# Fitting an antibody to the loops and strands of a DUF5678 protein

The surface this antibody covered combined a loop near the target's N-terminus, a hydrophobic patch of strands and the acidic loop that followed them. The target was a DUF5678 domain-containing protein from Chloroflexota, possibly just one domain of it. All structures and binding outcomes here were computed from models of the complex, and none was measured.

Target sequence: MAKPAAQKKTIVEPDLTPYAGRWVAIVRGAITGVGASEQDARLASKYQRPKEEPSVVFVPEELSKRE

Starting antibody Fv: VH: EVQLVQSGAELKKPGESLKISCKASGYDFTKRSIVWVRQMPGEGLEWMGSIYPKNSKTRYSLSFEGRVTFSVDKSTTTAYLQWSSLKVSDSAIYYCARNVVLSRYLVYFDPWGQGTLVTVSS VL: DIVMTQSPSSLSASVGDRVTITCRASQSIYQLLNWYQQKPGKAPKVLIYAANILLSGIPSRFSGSGSGSHFTLTISSLQPEDFATYYCQETSDSPPVTFGQGTKVEIK

Folding the sequences together gives this model.
């Protein structure tokens, strides 16, 4: 009986380090918008890709405490 | 293509030692931590800890500290998980995975090895 | 330590159904939550990071939402290959990484 194969990975997600402290919009692994707020990043993405809905994330810098 | 290939299933008795392996390929082994995850039969995923191959720095979950040892061999790009004295309660599937870091806290495990089944019985 | 609680623990669904799985954190974790899929006999596979960002190559029927302490994974139209166990994972507390207990999606 064959063993399950180990996972293979060929697709790379974008490096988000340059965007620390800002909001980033992403469509299918591509950065499509950057902004100072969620809405700004989303709007920038919609300008580039009007028919697609981005996922938007804040890129954390340092979490000082759990609050 | 990035790949982690684990050593084969083990059938052991309580008190025996064991060292299982995770061979990495397709990326710079020294630049990403290897994590170890336990899955007990019929149960969920449990983070055991990690090792950073560049300097062999380890982090252990409190549940596993003193119970297992992580190590790496940079020349063979292989990570190891070992027990000095197995217990029946160590029976589980053990996975290795690469810790991917996109930025601080934006991290995930990808890829995973296929798992190593360890069975410890009297 | 952060406790991650998934609900339901299991569910039965038919192909084509919309399925929603929830994950709750014992404290705010912002968007720092991943979703993994594990098919029987296979290793887990990451689907989503940062609560709502789909990994390249994952089908668009998977989506994630939420921030703070309440998160959802939605499968818009369940396919035969989606019958699996799903796990959330928080990444806000380095180094301990906490998984939810899992949600098993079974054939009705």

Numbering runs sequentially along each chain, without an antibody numbering scheme. HC and LC mark the antibody's heavy and light chains, and residues without either label belong to the target. Each trial edited the best design so far, called the parent, and edits were carried forward only where stated.

## Trial 1

With HC K54->G, HC L106->I and HC P111->T, predicted affinity rose. In CDR-H3, HC L106 had rested against target V57, V59 and P60, whereas the branched isoleucine met L16 and V59. HC T111 gave up the proline's contact with Q7, and HC position 54 had no lasting contact in either form.

The antibody also shifted: HC R98 gained a hydrogen bond to T10, HC V100 reached I11 and LC L32 met P60. Meanwhile, HC D110 lost its salt bridge to K9, and LC S56 a hydrogen bond to E13. The new grip on T10 and I11 may have outweighed those losses, though no single edit could be credited. All three were carried forward.

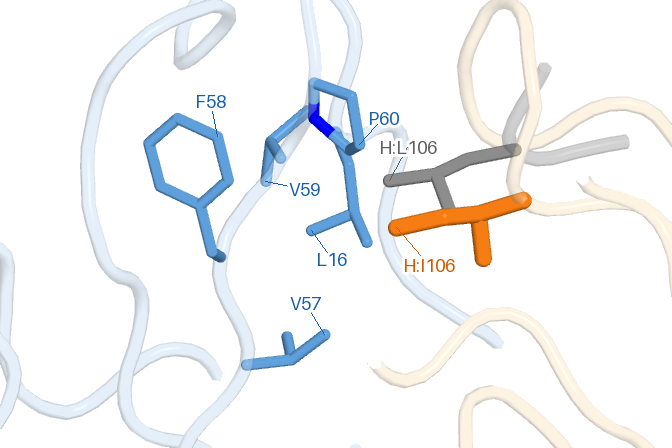
HC L106->I beside target L16, V57, V59 and P60, with the old side chain gray, the new one orange and target residues blue. In every panel, a dashed line is a polar contact in that particular model; the description keeps to bonds found in a majority of the models.

## Trial 2

HC R104->Y and HC D110->Q sharply reduced predicted binding. Tyrosine still touched and hydrogen-bonded to target E62, but could not reproduce arginine's salt bridge. HC Q110 lost the aspartate's faint contact with I11. Elsewhere, HC V2, HC R98 and HC V100 let go of T10 and I11, which probably added to the cost.

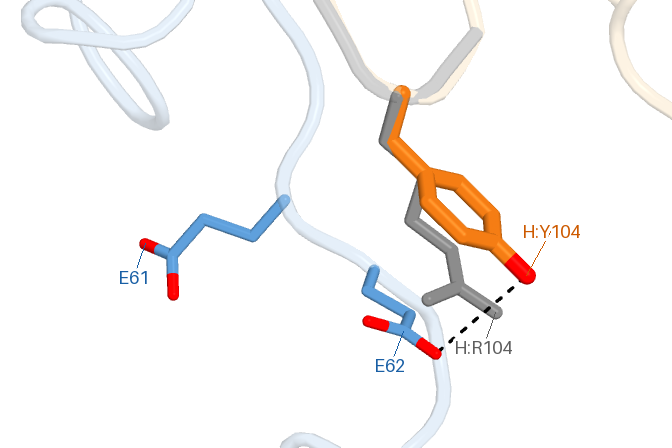
HC R104->Y near target E61 and E62.

## Trial 3

The predicted effect of HC D110->A, LC Y49->V and LC S94->D was negative. The short valine could not reach target E13 as the framework tyrosine had, and neither of the other new residues held a contact. The antibody moved and gained interactions, including a salt bridge from HC R32 to E13, but these apparently did not repay the loosened hold on T10 and I11.

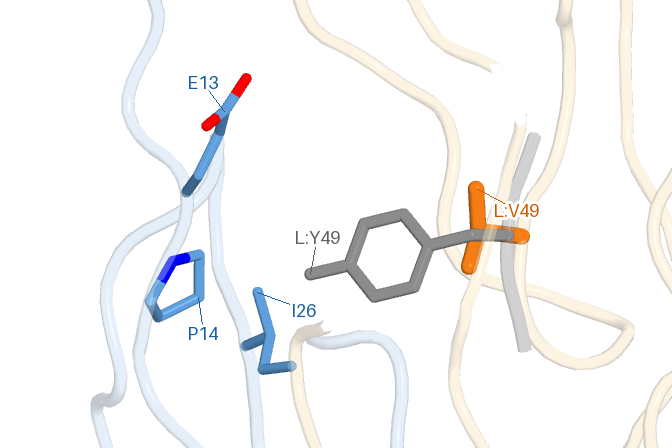
LC Y49->V near target E13, P14 and I26.

## Trial 4

Predicted affinity fell steeply with HC R104->S and HC Y105->P. In the parent, the arginine paired with target E62, while the tyrosine lay along P60, E62 and L63. The variant could not be placed reliably, leaving its contacts unknown. Shorter side chains, along with proline's constraint on the backbone, may have undone this part of CDR-H3.

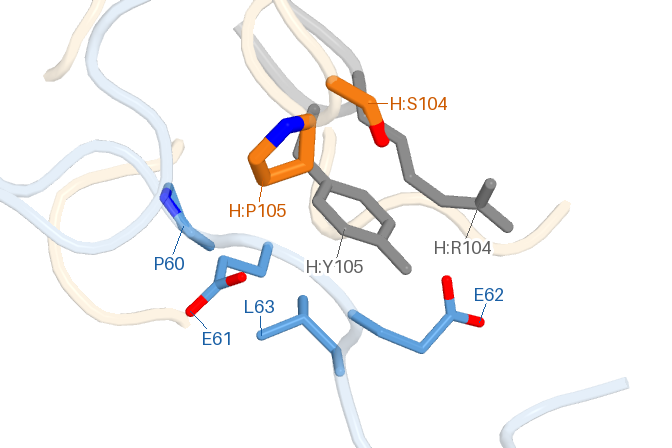
HC R104->S and HC Y105->P overlaid on the parent's pose, near target P60, E61, E62 and L63.

## Trial 5

The variant carrying HC Y108->N and LC S92->K was predicted to bind far more weakly. Its position on the target was uncertain. HC Y108 had only grazed I11 and E13, and LC S92 had only brushed L63, so those contacts did little to explain the loss.

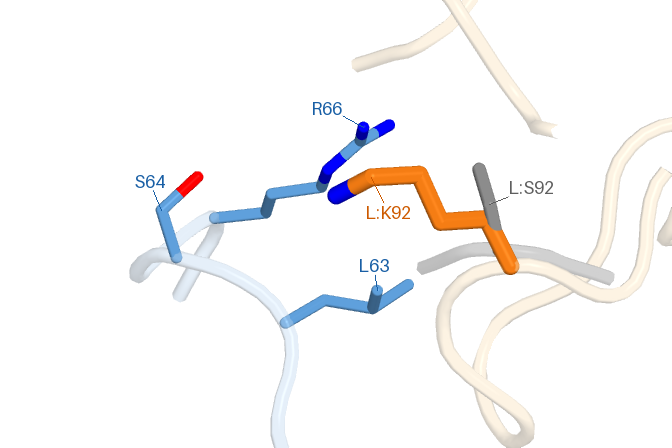
LC S92->K overlaid on the parent's pose, near target L63, S64 and R66.

## Trial 6

HC D28->F, HC S103->D and LC S92->D had a strongly negative predicted effect. No dependable binding geometry emerged. HC S103 had sat against target L16, and a carboxylate might be unwelcome beside that leucine and the acidic D15. The other two positions had made little or no contact.

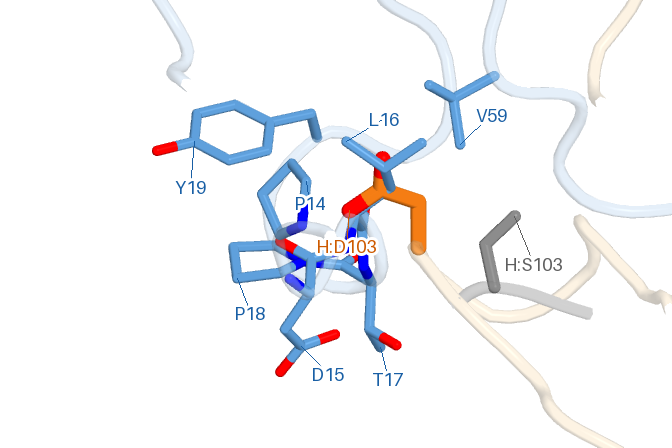
HC S103->D overlaid on the parent's pose, near target D15, L16 and T17.

## Trial 7

After HC I106->T, LC L55->Y and LC S56->T, predicted binding was greatly reduced. The model could not settle on an arrangement. Threonine put a hydroxyl where HC I106 had met the hydrophobic L16 and V59. The larger CDR-L2 residues may also have crowded target V12 and E13, which the originals had held closely.

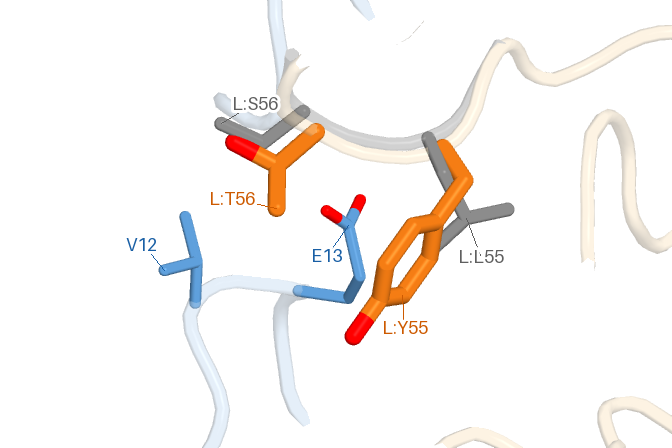
LC L55->Y and LC S56->T overlaid on the parent's pose, beside target V12 and E13.

## Trial 8

HC R104->K and HC I106->V lowered predicted affinity. Lysine preserved the salt bridge to target E62, while the smaller valine kept L16 but lost V59. LC D93 gained a salt bridge to R66, yet the contacts with T10 and I11 slipped again. Even these conservative edits seemed able to disturb distant parts of the interface.

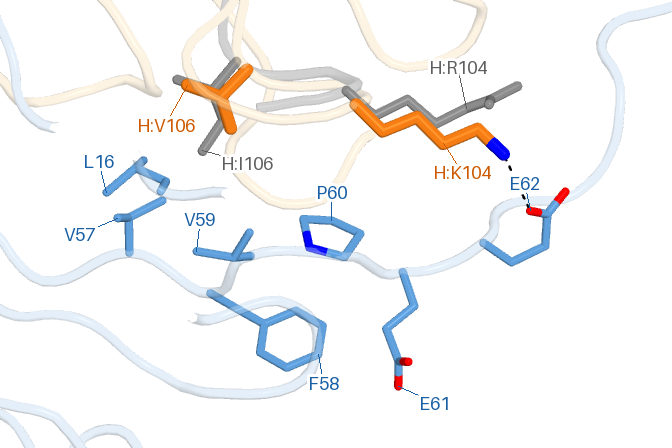
HC R104->K and HC I106->V near target L16, V59, P60 and E62.

## Trial 9

Combining HC R104->S with HC I106->L caused a large fall in predicted affinity. Serine touched target E62 without pairing with its charge, and the restored leucine returned to V57, V59 and P60 at the expense of L16. The antibody shifted, recovering some starting contacts at LC S56 but losing the heavy chain's grip on T10 and I11.

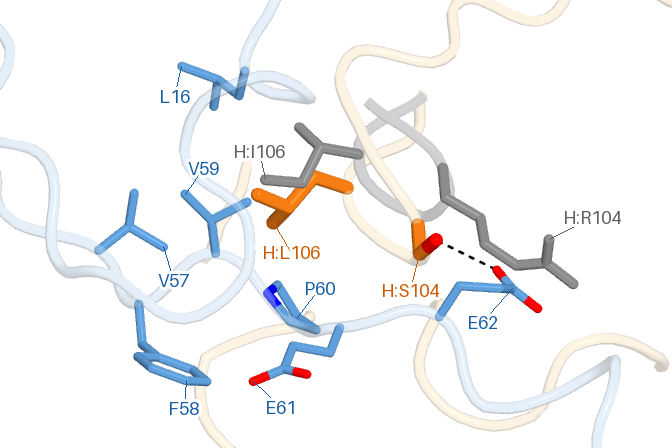
HC R104->S and HC I106->L near target L16, V57, V59, P60 and E62.

## Trial 10

For HC L102->W and HC R104->G, the predicted effect was severely negative. The modeled placement was unreliable. HC L102 had nestled against target E13 and L16, its backbone hydrogen-bonding to L16 and T17. A bulky indole could have pushed those backbones apart, while glycine left no side chain to reach E62.

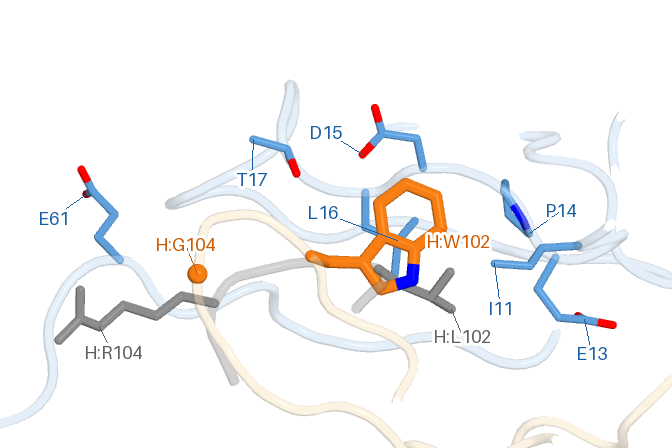
HC L102->W and HC R104->G overlaid on the parent's pose, near target E13, L16, T17 and E61.

## Trial 11

HC Y105->L and LC P96->S improved predicted binding. Leucine kept the tyrosine's contact with target P60 but gave up E62 and L63, including a hydrogen bond to the L63 backbone. LC position 96 remained off the target.

Nearby, HC R104 traded its salt bridge for a hydrogen bond to the E61 backbone and close contact with E62. HC S103 reached T17, while HC L102 lost a hydrogen bond to T17 and HC I106 left V59. CDR-H3 may have found a more comfortable fit, although either edit could have been responsible. Both entered the parent.

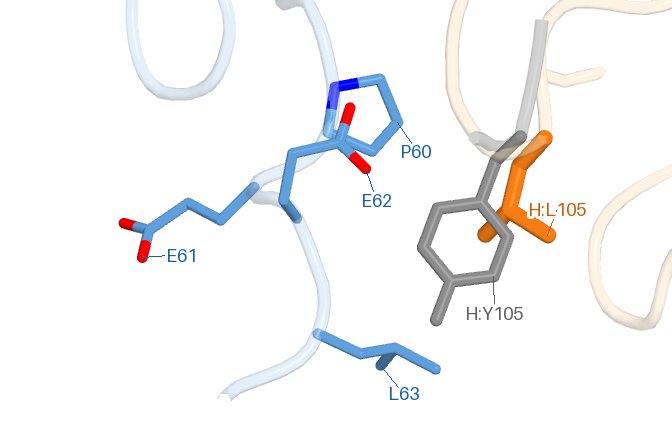
HC Y105->L near target P60, E61, E62 and L63.

## Trial 12

With HC V100->I and LC N52->W, the antibody was predicted to bind much more weakly. It had no trustworthy position on the target. Both edits added bulk at existing contacts, HC V100 against I11 and LC N52 against S55, so crowding was a plausible cause.

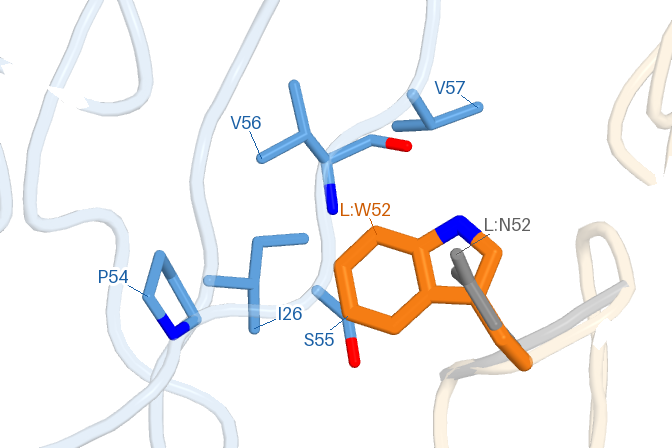
LC N52->W overlaid on the parent's pose, near target I26, S55, V56 and V57.

## Trial 13

Predicted affinity rose with LC Y30->H and LC D93->S. Neither position, in CDR-L1 and CDR-L3 respectively, made a persistent target contact before or after the edit. The contacts therefore offered no explanation. The pair was carried forward.

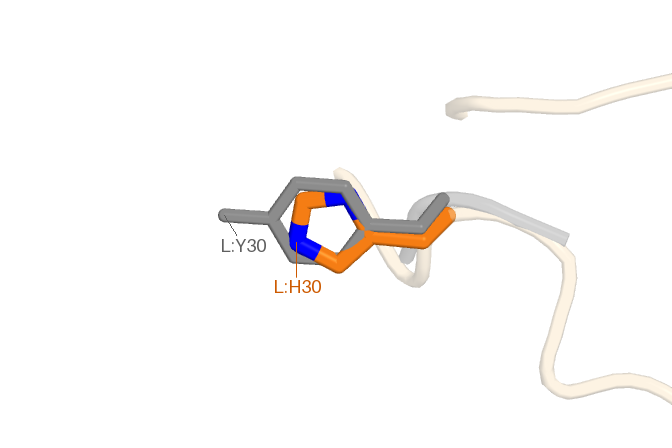
LC Y30->H, with no target residue close enough to be drawn.

## Trial 14

LC Y49->I, LC A50->F and LC L55->H drove predicted affinity far down. How the variant would sit was unclear. LC Y49 and LC L55 had both leaned on target E13, and the tiny LC A50 had fitted against V57. Phenylalanine may have been too large there, even facing a hydrophobic partner.

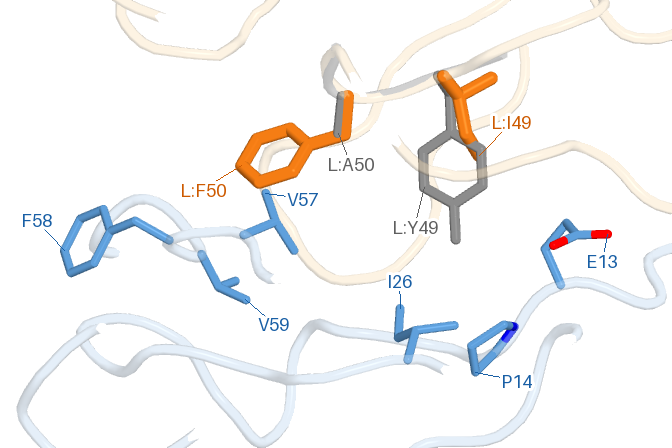
LC Y49->I and LC A50->F overlaid on the parent's pose, near target E13, I26 and V57.

## Trial 15

Predicted binding was much reduced by HC D28->S and LC Q31->W. The complex could not be modeled with confidence. HC D28 had made no stable contact, but LC Q31 had lain against target V57 and hydrogen-bonded to the backbone of V56 and F58. A glutamine amide both donates and accepts hydrogen bonds, a match for a strand edge that tryptophan probably could not copy.

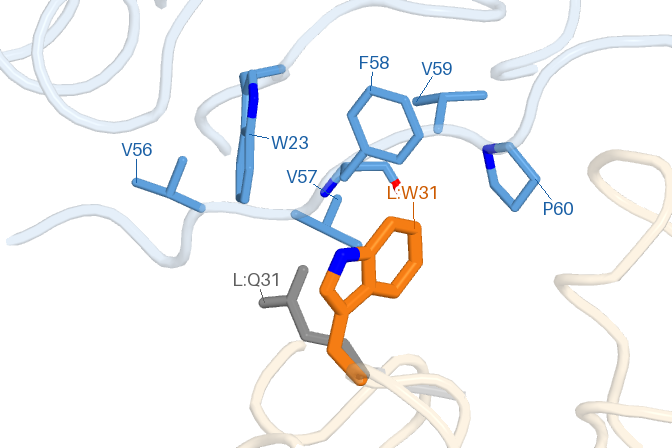
LC Q31->W overlaid on the parent's pose, near target V56, V57 and F58.

## Trial 16

HC G26->T, HC I106->K and LC S56->Y had a large negative predicted effect. The binding arrangement was left in doubt. Lysine brought a charge to a site facing the nonpolar L16 and P60, while tyrosine may have obstructed the backbone hydrogen bond between LC S56 and target E13. HC G26 had merely skimmed Q7 and T10.

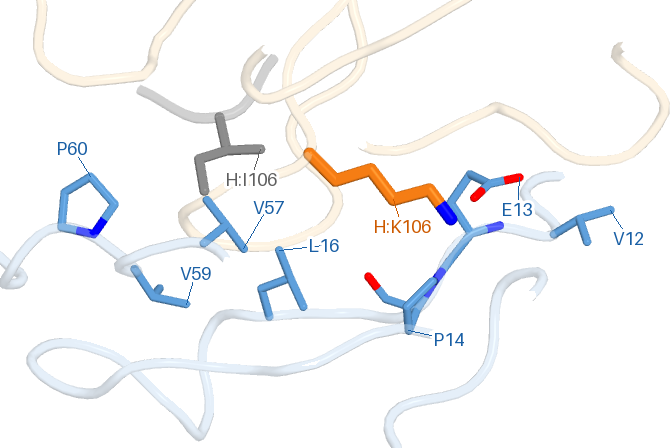
HC I106->K overlaid on the parent's pose, near target L16, V59 and P60.

## Trial 17

Predicted affinity fell heavily with HC R32->L and LC N52->W. Again, no reliable placement was found. HC R32 had rested on target I11, and LC N52 had made a backbone hydrogen bond with S55. The repeat of trial 12's result cast suspicion on the tryptophan, though it was never tested alone.

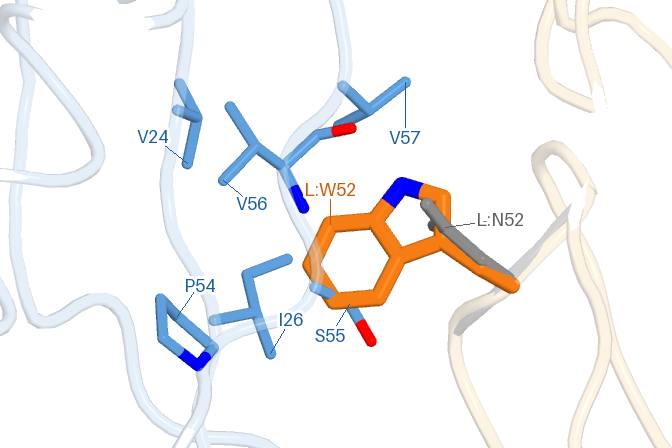
LC N52->W overlaid on the parent's pose, near target I26, P54, S55 and V57.

## Trial 18

The variant with HC L102->W, HC Y108->N and LC Q31->Y was predicted to bind far more weakly. Its orientation was uncertain. Large rings replaced two residues that had hydrogen-bonded to the target's backbone, HC L102 at L16 and T17 and LC Q31 at V56 and F58, and may have disrupted both sites. HC Y108 had made only glancing contact.

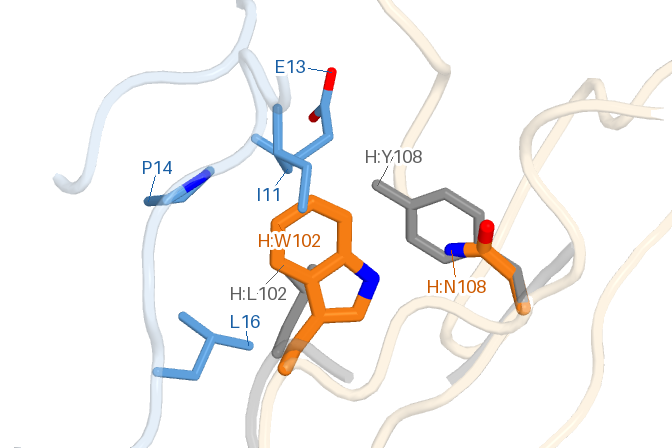
HC L102->W and HC Y108->N overlaid on the parent's pose, near target I11, E13, P14 and L16.

## What this target wants from a binder

The best design came from trial 13 and carried HC K54->G, HC Y105->L, HC L106->I, HC P111->T, LC Y30->H, LC D93->S and LC P96->S. It was predicted to bind far more tightly than the starting antibody, with a confidently modeled interface.

Final sequence: VH: EVQLVQSGAELKKPGESLKISCKASGYDFTKRSIVWVRQMPGEGLEWMGSIYPGNSKTRYSLSFEGRVTFSVDKSTTTAYLQWSSLKVSDSAIYYCARNVVLSRLIVYFDTWGQGTLVTVSS VL: DIVMTQSPSSLSASVGDRVTITCRASQSIHQLLNWYQQKPGKAPKVLIYAANILLSGIPSRFSGSGSGSHFTLTISSLQPEDFATYYCQETSSSPSVTFGQGTKVEIK

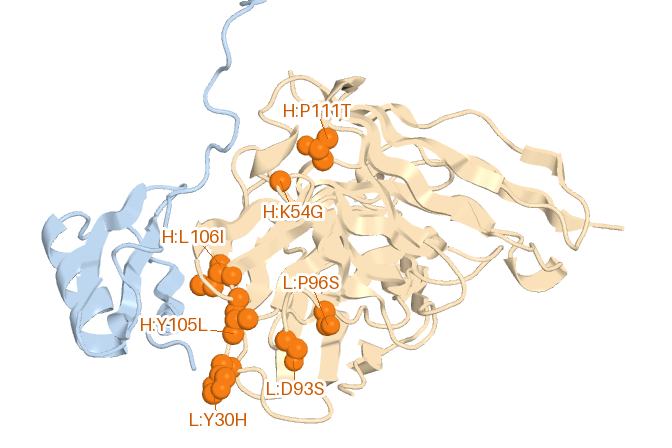
The final complex, with the target pale blue, the antibody pale orange and side chains that differ from the start shown as orange spheres.

The predictions favored a firm hold on target T10 and I11, with HC R98 supplying hydrogen bonds and HC V2, HC R32 and HC V100 lying alongside. That grip loosened in every weaker variant that could be placed reliably. Around L16, T17 and P60, they favored medium-sized aliphatic residues, HC L102 and HC I106, flanking a small HC S103. Arginine was preferred at HC 104 beside E61 and E62, though its salt bridge was dispensable.

On the light chain, the models favored an amide at LC Q31 for the backbone of V56 and F58, compact residues at LC A50 and LC N52, and hydrophobic LC I53 over I26 and V57. LC Y49, LC L55 and a small LC S56 cradled V12 and E13.

Because edits always came in groups, these preferences remained inferences. The predictions argued against large aromatics at close contacts such as HC 102 and LC 31, 50, 52 and 56, against polar or charged side chains facing L16 from HC 106, and against trading the hold on T10 and I11 for a new salt bridge.